User: The target is Ypar15, from Gammaproteobacteria: MSRVITLLALLLIPSLTNAESACELPEHLCKAQSEYERADKDLNETYQKIIAKIKSGDFDDGLVSRVEITESLRESQRSWLKFKQDNCSAYYKLYSGGTSRNGDLMACQSEMTIERTNFLKATYIELKVIGI

The starting binder is this nanobody: QVKLQQSGGGLVQPGGSLRLSCAASESLFLFDAAGWYRQAPGNQRELVATIKRFGKTNYADSVKGRFTISRDNAKNTVYLQMNNLEPGDTAVYYCNLVLRITDDDSDEYWGQGTQVTVSS

Where does it sit?

Expert: All structures and outcomes here are computed, with nothing measured. Numbering runs sequentially along each chain, without an antibody scheme. The nanobody lies across target helices, with CDR1 near Gln85 and Leu105, CDR2 near Gln33, Tyr36 and Met106, and CDR3 near Asp40, Tyr47, Arg74 and Arg78.

User: What happens with phenylalanine in place of the binder's Asp32 and methionine in place of Phe54?

Expert: The pair underperforms the starting design in silico and is dropped. In CDR1, Asp32 grazes target Tyr36, whereas Phe32 has no steady partner. In CDR2, Met54 rests against target Gln33 and Met106, as Phe54 does. The pose shifts and binder Glu26 loses its bonds to target Ser89 and Lys93, which may contribute.

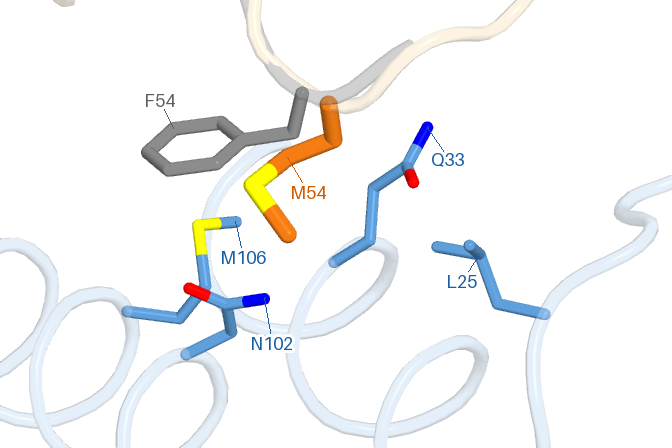
Methionine (orange) in place of Phe54 (gray), with the old binder laid onto the new pose, near target Gln33 and Met106 (blue). Here and below, any dashes link polar atoms that lie close in one sampled model; the text follows the consensus of the predictions, so the two can differ.

User: And aspartate in place of Glu26, with phenylalanine in place of Leu30?

Expert: That is a predicted loss, so the starting design stays. In its CDR1, Glu26 bonds to target Ser89 and Lys93, while Leu30 lies against target Leu105 and hydrogen-bonds through its backbone to Gln85. The variant has no reliable pose, so shorter reach and extra bulk are only possible causes.

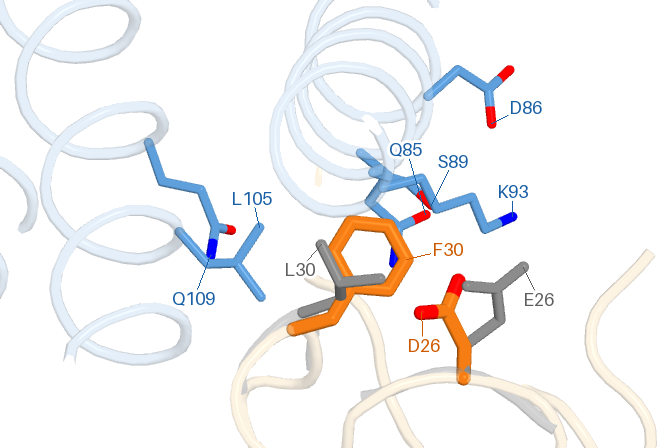
Phenylalanine in place of Leu30 and aspartate in place of Glu26, laid onto the earlier pose near target Gln85, Ser89, Lys93 and Leu105.

User: What about lysine in place of both Arg53 and Arg100?

Expert: This outperforms the start in silico and becomes the best design so far. In CDR2, Arg53 hydrogen-bonds to target Tyr36, which Lys53 only brushes. In CDR3, Lys100 keeps the salt bridge to target Asp40. The binder shifts: its Glu26 trades target Lys93 for Lys82, and its Leu30 and Ile101 gain packing against target Leu81 and Arg74, respectively. The new seating may explain the gain, but neither edit is isolated.

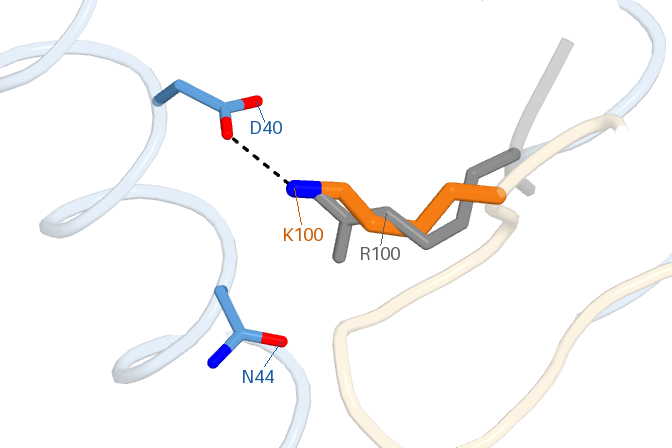
Lysine in place of Arg100, near target Asp40 and Asn44.

User: From there, serine in place of Thr102?

Expert: It is predicted to stabilize the complex and is carried forward. In CDR3, Thr102 touches target Tyr47 and hydrogen-bonds to Asn44; serine keeps only the Tyr47 contact. Removing a methyl group may let the binder settle differently, since its Ser27 now meets target Gln85 and its Phe54 meets target Glu37.

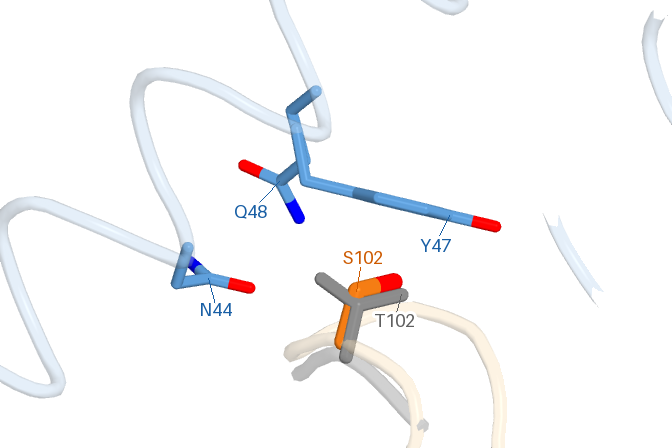
Serine in place of Thr102, near target Asn44, Tyr47 and Gln48.

User: How does glutamine in place of Leu99 fare alongside histidine in place of Asp104?

Expert: These CDR3 edits give a large predicted loss against the best design so far. Gln99 still meets target Leu81, but a polar amide probably suits that greasy neighbor less well. Asp104 hydrogen-bonds to target Gln48, which His104 hardly reaches. Either edit could be responsible.

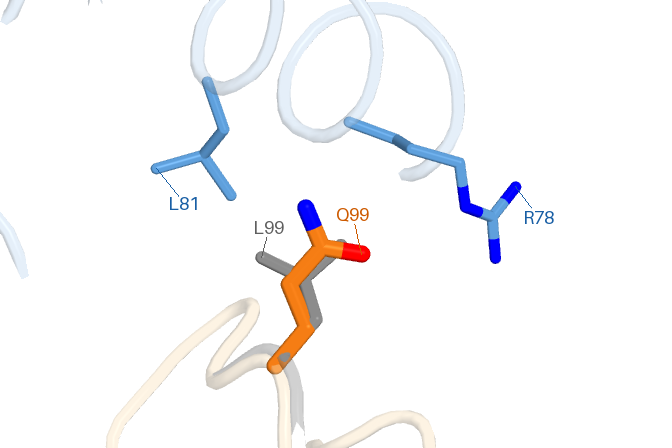
Glutamine in place of Leu99, near target Arg78 and Leu81.

User: What of threonine in place of Ser102 and lysine in place of Asp105?

Expert: Together they are predicted to destabilize the complex greatly. Ser102 sits against target Tyr47 and Asp105 forms a salt bridge with target Arg74, but the variant cannot be placed with confidence. Earlier designs accommodate threonine, so repulsion between lysine and Arg74 is the likelier cause.

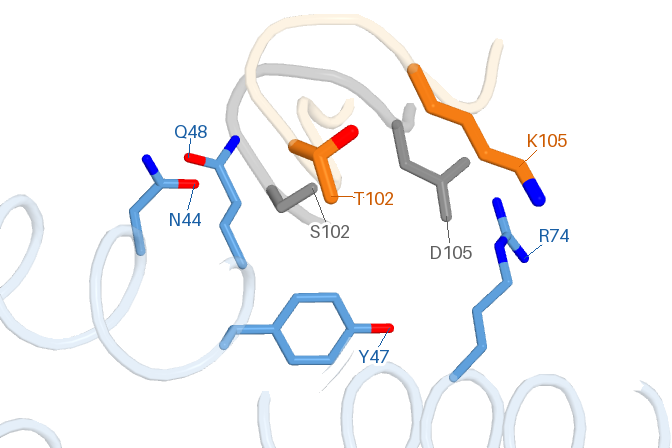
Threonine in place of Ser102 and lysine in place of Asp105, laid onto the earlier pose near target Tyr47 and Arg74.

User: Suppose a trial puts histidine in place of Leu30, alanine in place of Ile101, tyrosine in place of Asp103 and lysine in place of Asp107?

Expert: It underperforms by a wide margin in silico. Beforehand, Leu30 nestles against target Leu81, Lys82 and Gln85, and Ile101 against target Tyr47, Arg74, Gln77 and Arg78. Asp103 bonds through its backbone to target Asn44, and Asp107 pairs with both arginines. No dependable pose emerges afterward; lost packing and reversed charge are both plausible causes.

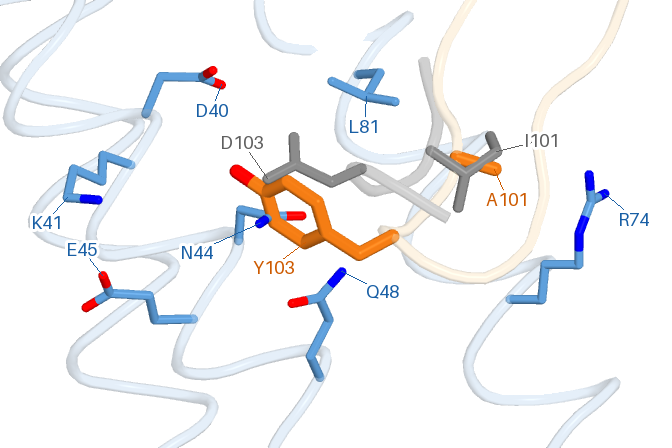
Tyrosine in place of Asp103 and alanine in place of Ile101, laid onto the earlier pose near target Asn44, Arg74 and Leu81.

User: And serine in place of both Asp103 and Asp105?

Expert: The predicted loss is large. These CDR3 aspartates engage target Asn44 and Arg74, respectively, while the serines' contacts are uncertain because the pose is. A short, neutral side chain cannot form the salt bridge, which may be part of the cost.

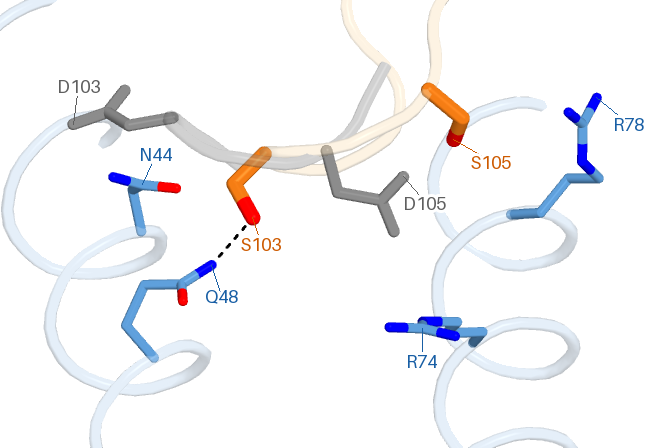
Serine in place of Asp103 and Asp105, near target Asn44, Gln48, Arg74 and Arg78.

User: What about glycine in place of Leu30 and proline in place of Ile101?

Expert: This heavily underperforms in silico. Both original side chains lie along the target helix running from Arg74 to Gln85, and the variant finds no convincing position. Glycine removes a side chain and proline constrains the backbone, so both packing and loop shape may suffer.

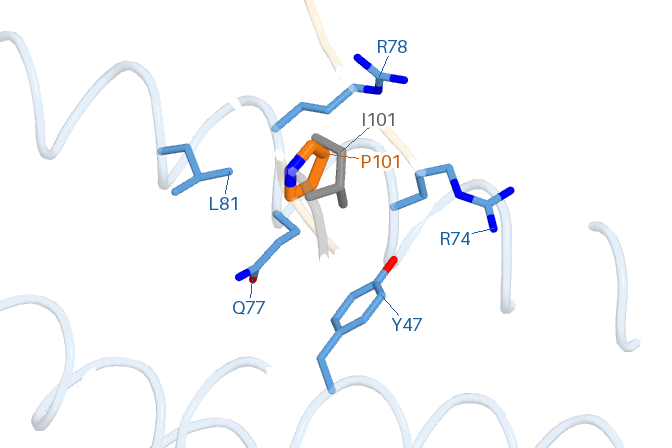
Proline in place of Ile101, near target Tyr47, Arg74, Gln77 and Arg78.

User: What does asparagine in place of Asp105 do?

Expert: It is predicted to destabilize the complex sharply. Asparagine still lies against target Arg74, but a hydrogen bond replaces the salt bridge, and binder Phe54 also loses touch with target Glu37. Because the amide is nearly the same shape as the acid, this single edit suggests that the negative charge itself matters.

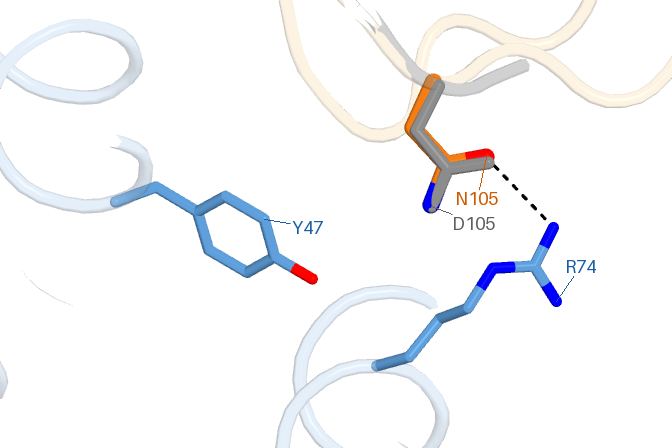
Asparagine in place of Asp105, near target Tyr47 and Arg74.

User: How about aspartate in place of Glu26, with glutamine in place of Phe54?

Expert: The result is a predicted loss. Like glutamate, Asp26 pairs with target Lys82 while sitting near the like-charged Asp86. Phe54 covers target Gln33, Tyr36, Glu37 and Met106, whereas Gln54 makes no lasting contact. That is the visible difference, though the shorter acid could also contribute.

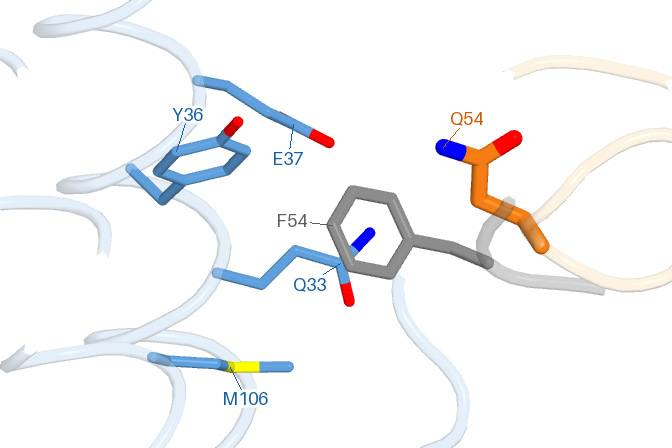
Glutamine in place of Phe54, near target Gln33, Tyr36, Glu37 and Met106.

User: And histidine in place of Phe54?

Expert: It performs about the same in silico, so phenylalanine stays. Of that target patch, histidine only skims Gln33, and binder Ser27 loses its packing against target Gln85. The contacts do not explain the tie, which cautions against blaming the previous trial on lost packing alone.

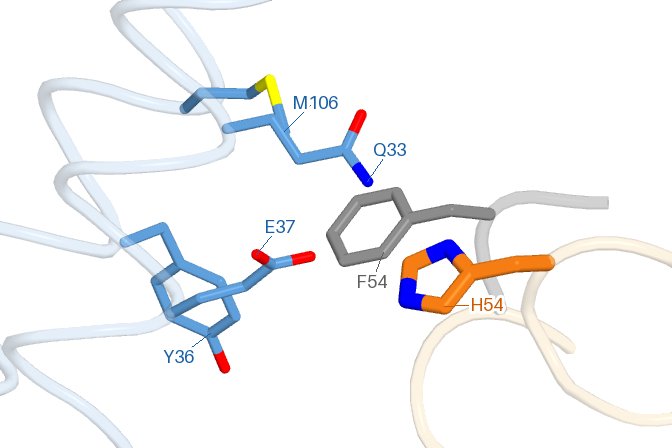
Histidine in place of Phe54, near target Gln33, Tyr36, Glu37 and Met106.

User: What comes of asparagine in place of Ser27, threonine in place of Leu30, arginine in place of Lys100 and tryptophan in place of Ile101?

Expert: A large predicted loss. In CDR1, Asn27 gives up serine's hydrogen bond to target Gln85, and Thr30 retains only a faint touch on target Leu81. Arg100 keeps target Asp40 and adds bonds to Asn44 and Arg78, while Trp101 leaves target Arg74 and reaches Asn44, Trp80 and Leu81. The pose shifts, parting binder Ser102 from target Tyr47. The added contacts apparently fail to compensate for those lost.

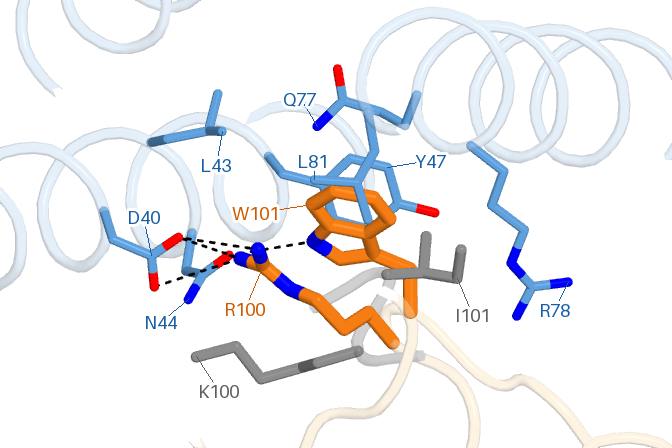
Tryptophan in place of Ile101 and arginine in place of Lys100, near target Asp40, Asn44, Tyr47 and Arg78.

User: What about histidine in place of Glu108?

Expert: The prediction is essentially unchanged, and the edit is not kept. Neither side chain at this CDR3 position contacts the target steadily, which fits that outcome.

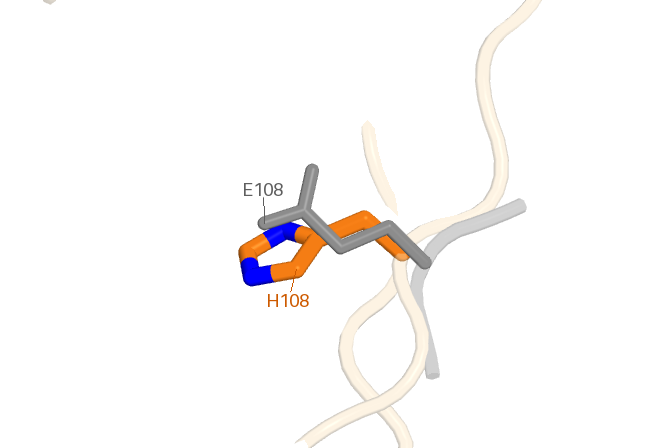
Histidine in place of Glu108, with no target residue close enough to draw.

User: And glutamine in place of Phe29, aspartate in place of Asn58, arginine in place of Lys100 and histidine in place of Glu108?

Expert: This set outperforms the best design so far in silico and is kept. In CDR1, Phe29 grazes target Gln85, and Gln29 grazes target Leu105 instead. Positions 58, in CDR2, and 108 have no steady partner before or after, and Arg100 preserves the salt bridge to target Asp40. Binder Glu26 no longer sits close to target Asp86, but that also happens with His108 alone, without a gain. The contacts leave this result unexplained.

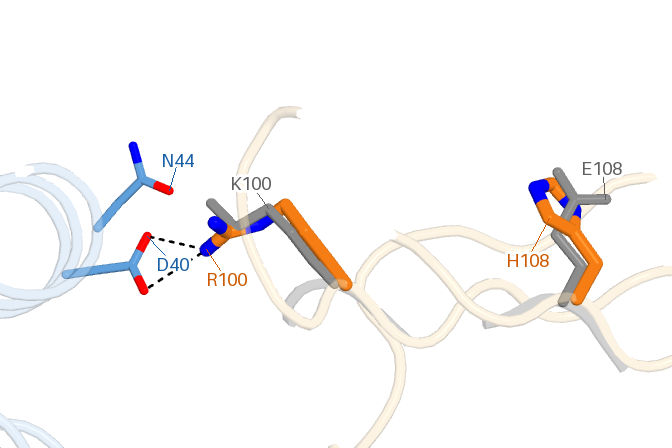
Arginine in place of Lys100 and histidine in place of Glu108, with target Asp40 and Asn44.

User: Which design is best overall?

Expert: This one, which far outperforms the start in silico: QVKLQQSGGGLVQPGGSLRLSCAASESLQLFDAAGWYRQAPGNQRELVATIKKFGKTDYADSVKGRFTISRDNAKNTVYLQMNNLEPGDTAVYYCNLVLRISDDDSDHYWGQGTQVTVSS

It carries Gln29, Lys53, Asp58, Ser102 and His108, with Arg100 restored, and its interface is predicted with confidence.

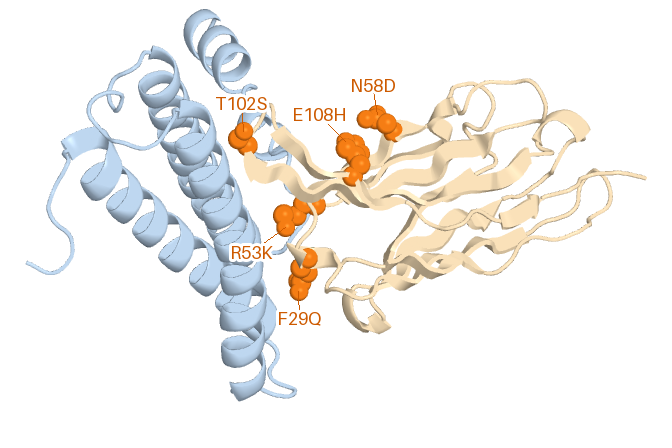
The whole final complex, with the target pale blue, the binder pale orange and side chains that differ from the start as orange spheres.

User: What does this target want from a binder?

Expert: The predictions favor an acidic CDR3 facing target Arg74 and Arg78. The evidence is clearest for binder Asp105, while Asp107 pairs with both arginines. Position 100 meets target Asp40 with either lysine or arginine. At 102, serine is favored over threonine beside target Tyr47, and binder Asp103 and Asp104 hydrogen-bond to target Asn44 and Gln48.

Medium-sized hydrophobic side chains at 30 and 101 appear to suit the target helix bearing Arg78 and Leu81, though neither position is tested alone. Binder Glu26 and Ser27 add polar links to target Lys82 and Gln85. Binder Phe54 covers the patch around target Tyr36, although histidine does about as well.

The predictions argue against neutralizing position 105. Less directly, from combined edits, they also disfavor positive charge at 105 or 107, large changes of size or polarity at 30 and 101, and glutamine at 99 together with histidine at 104.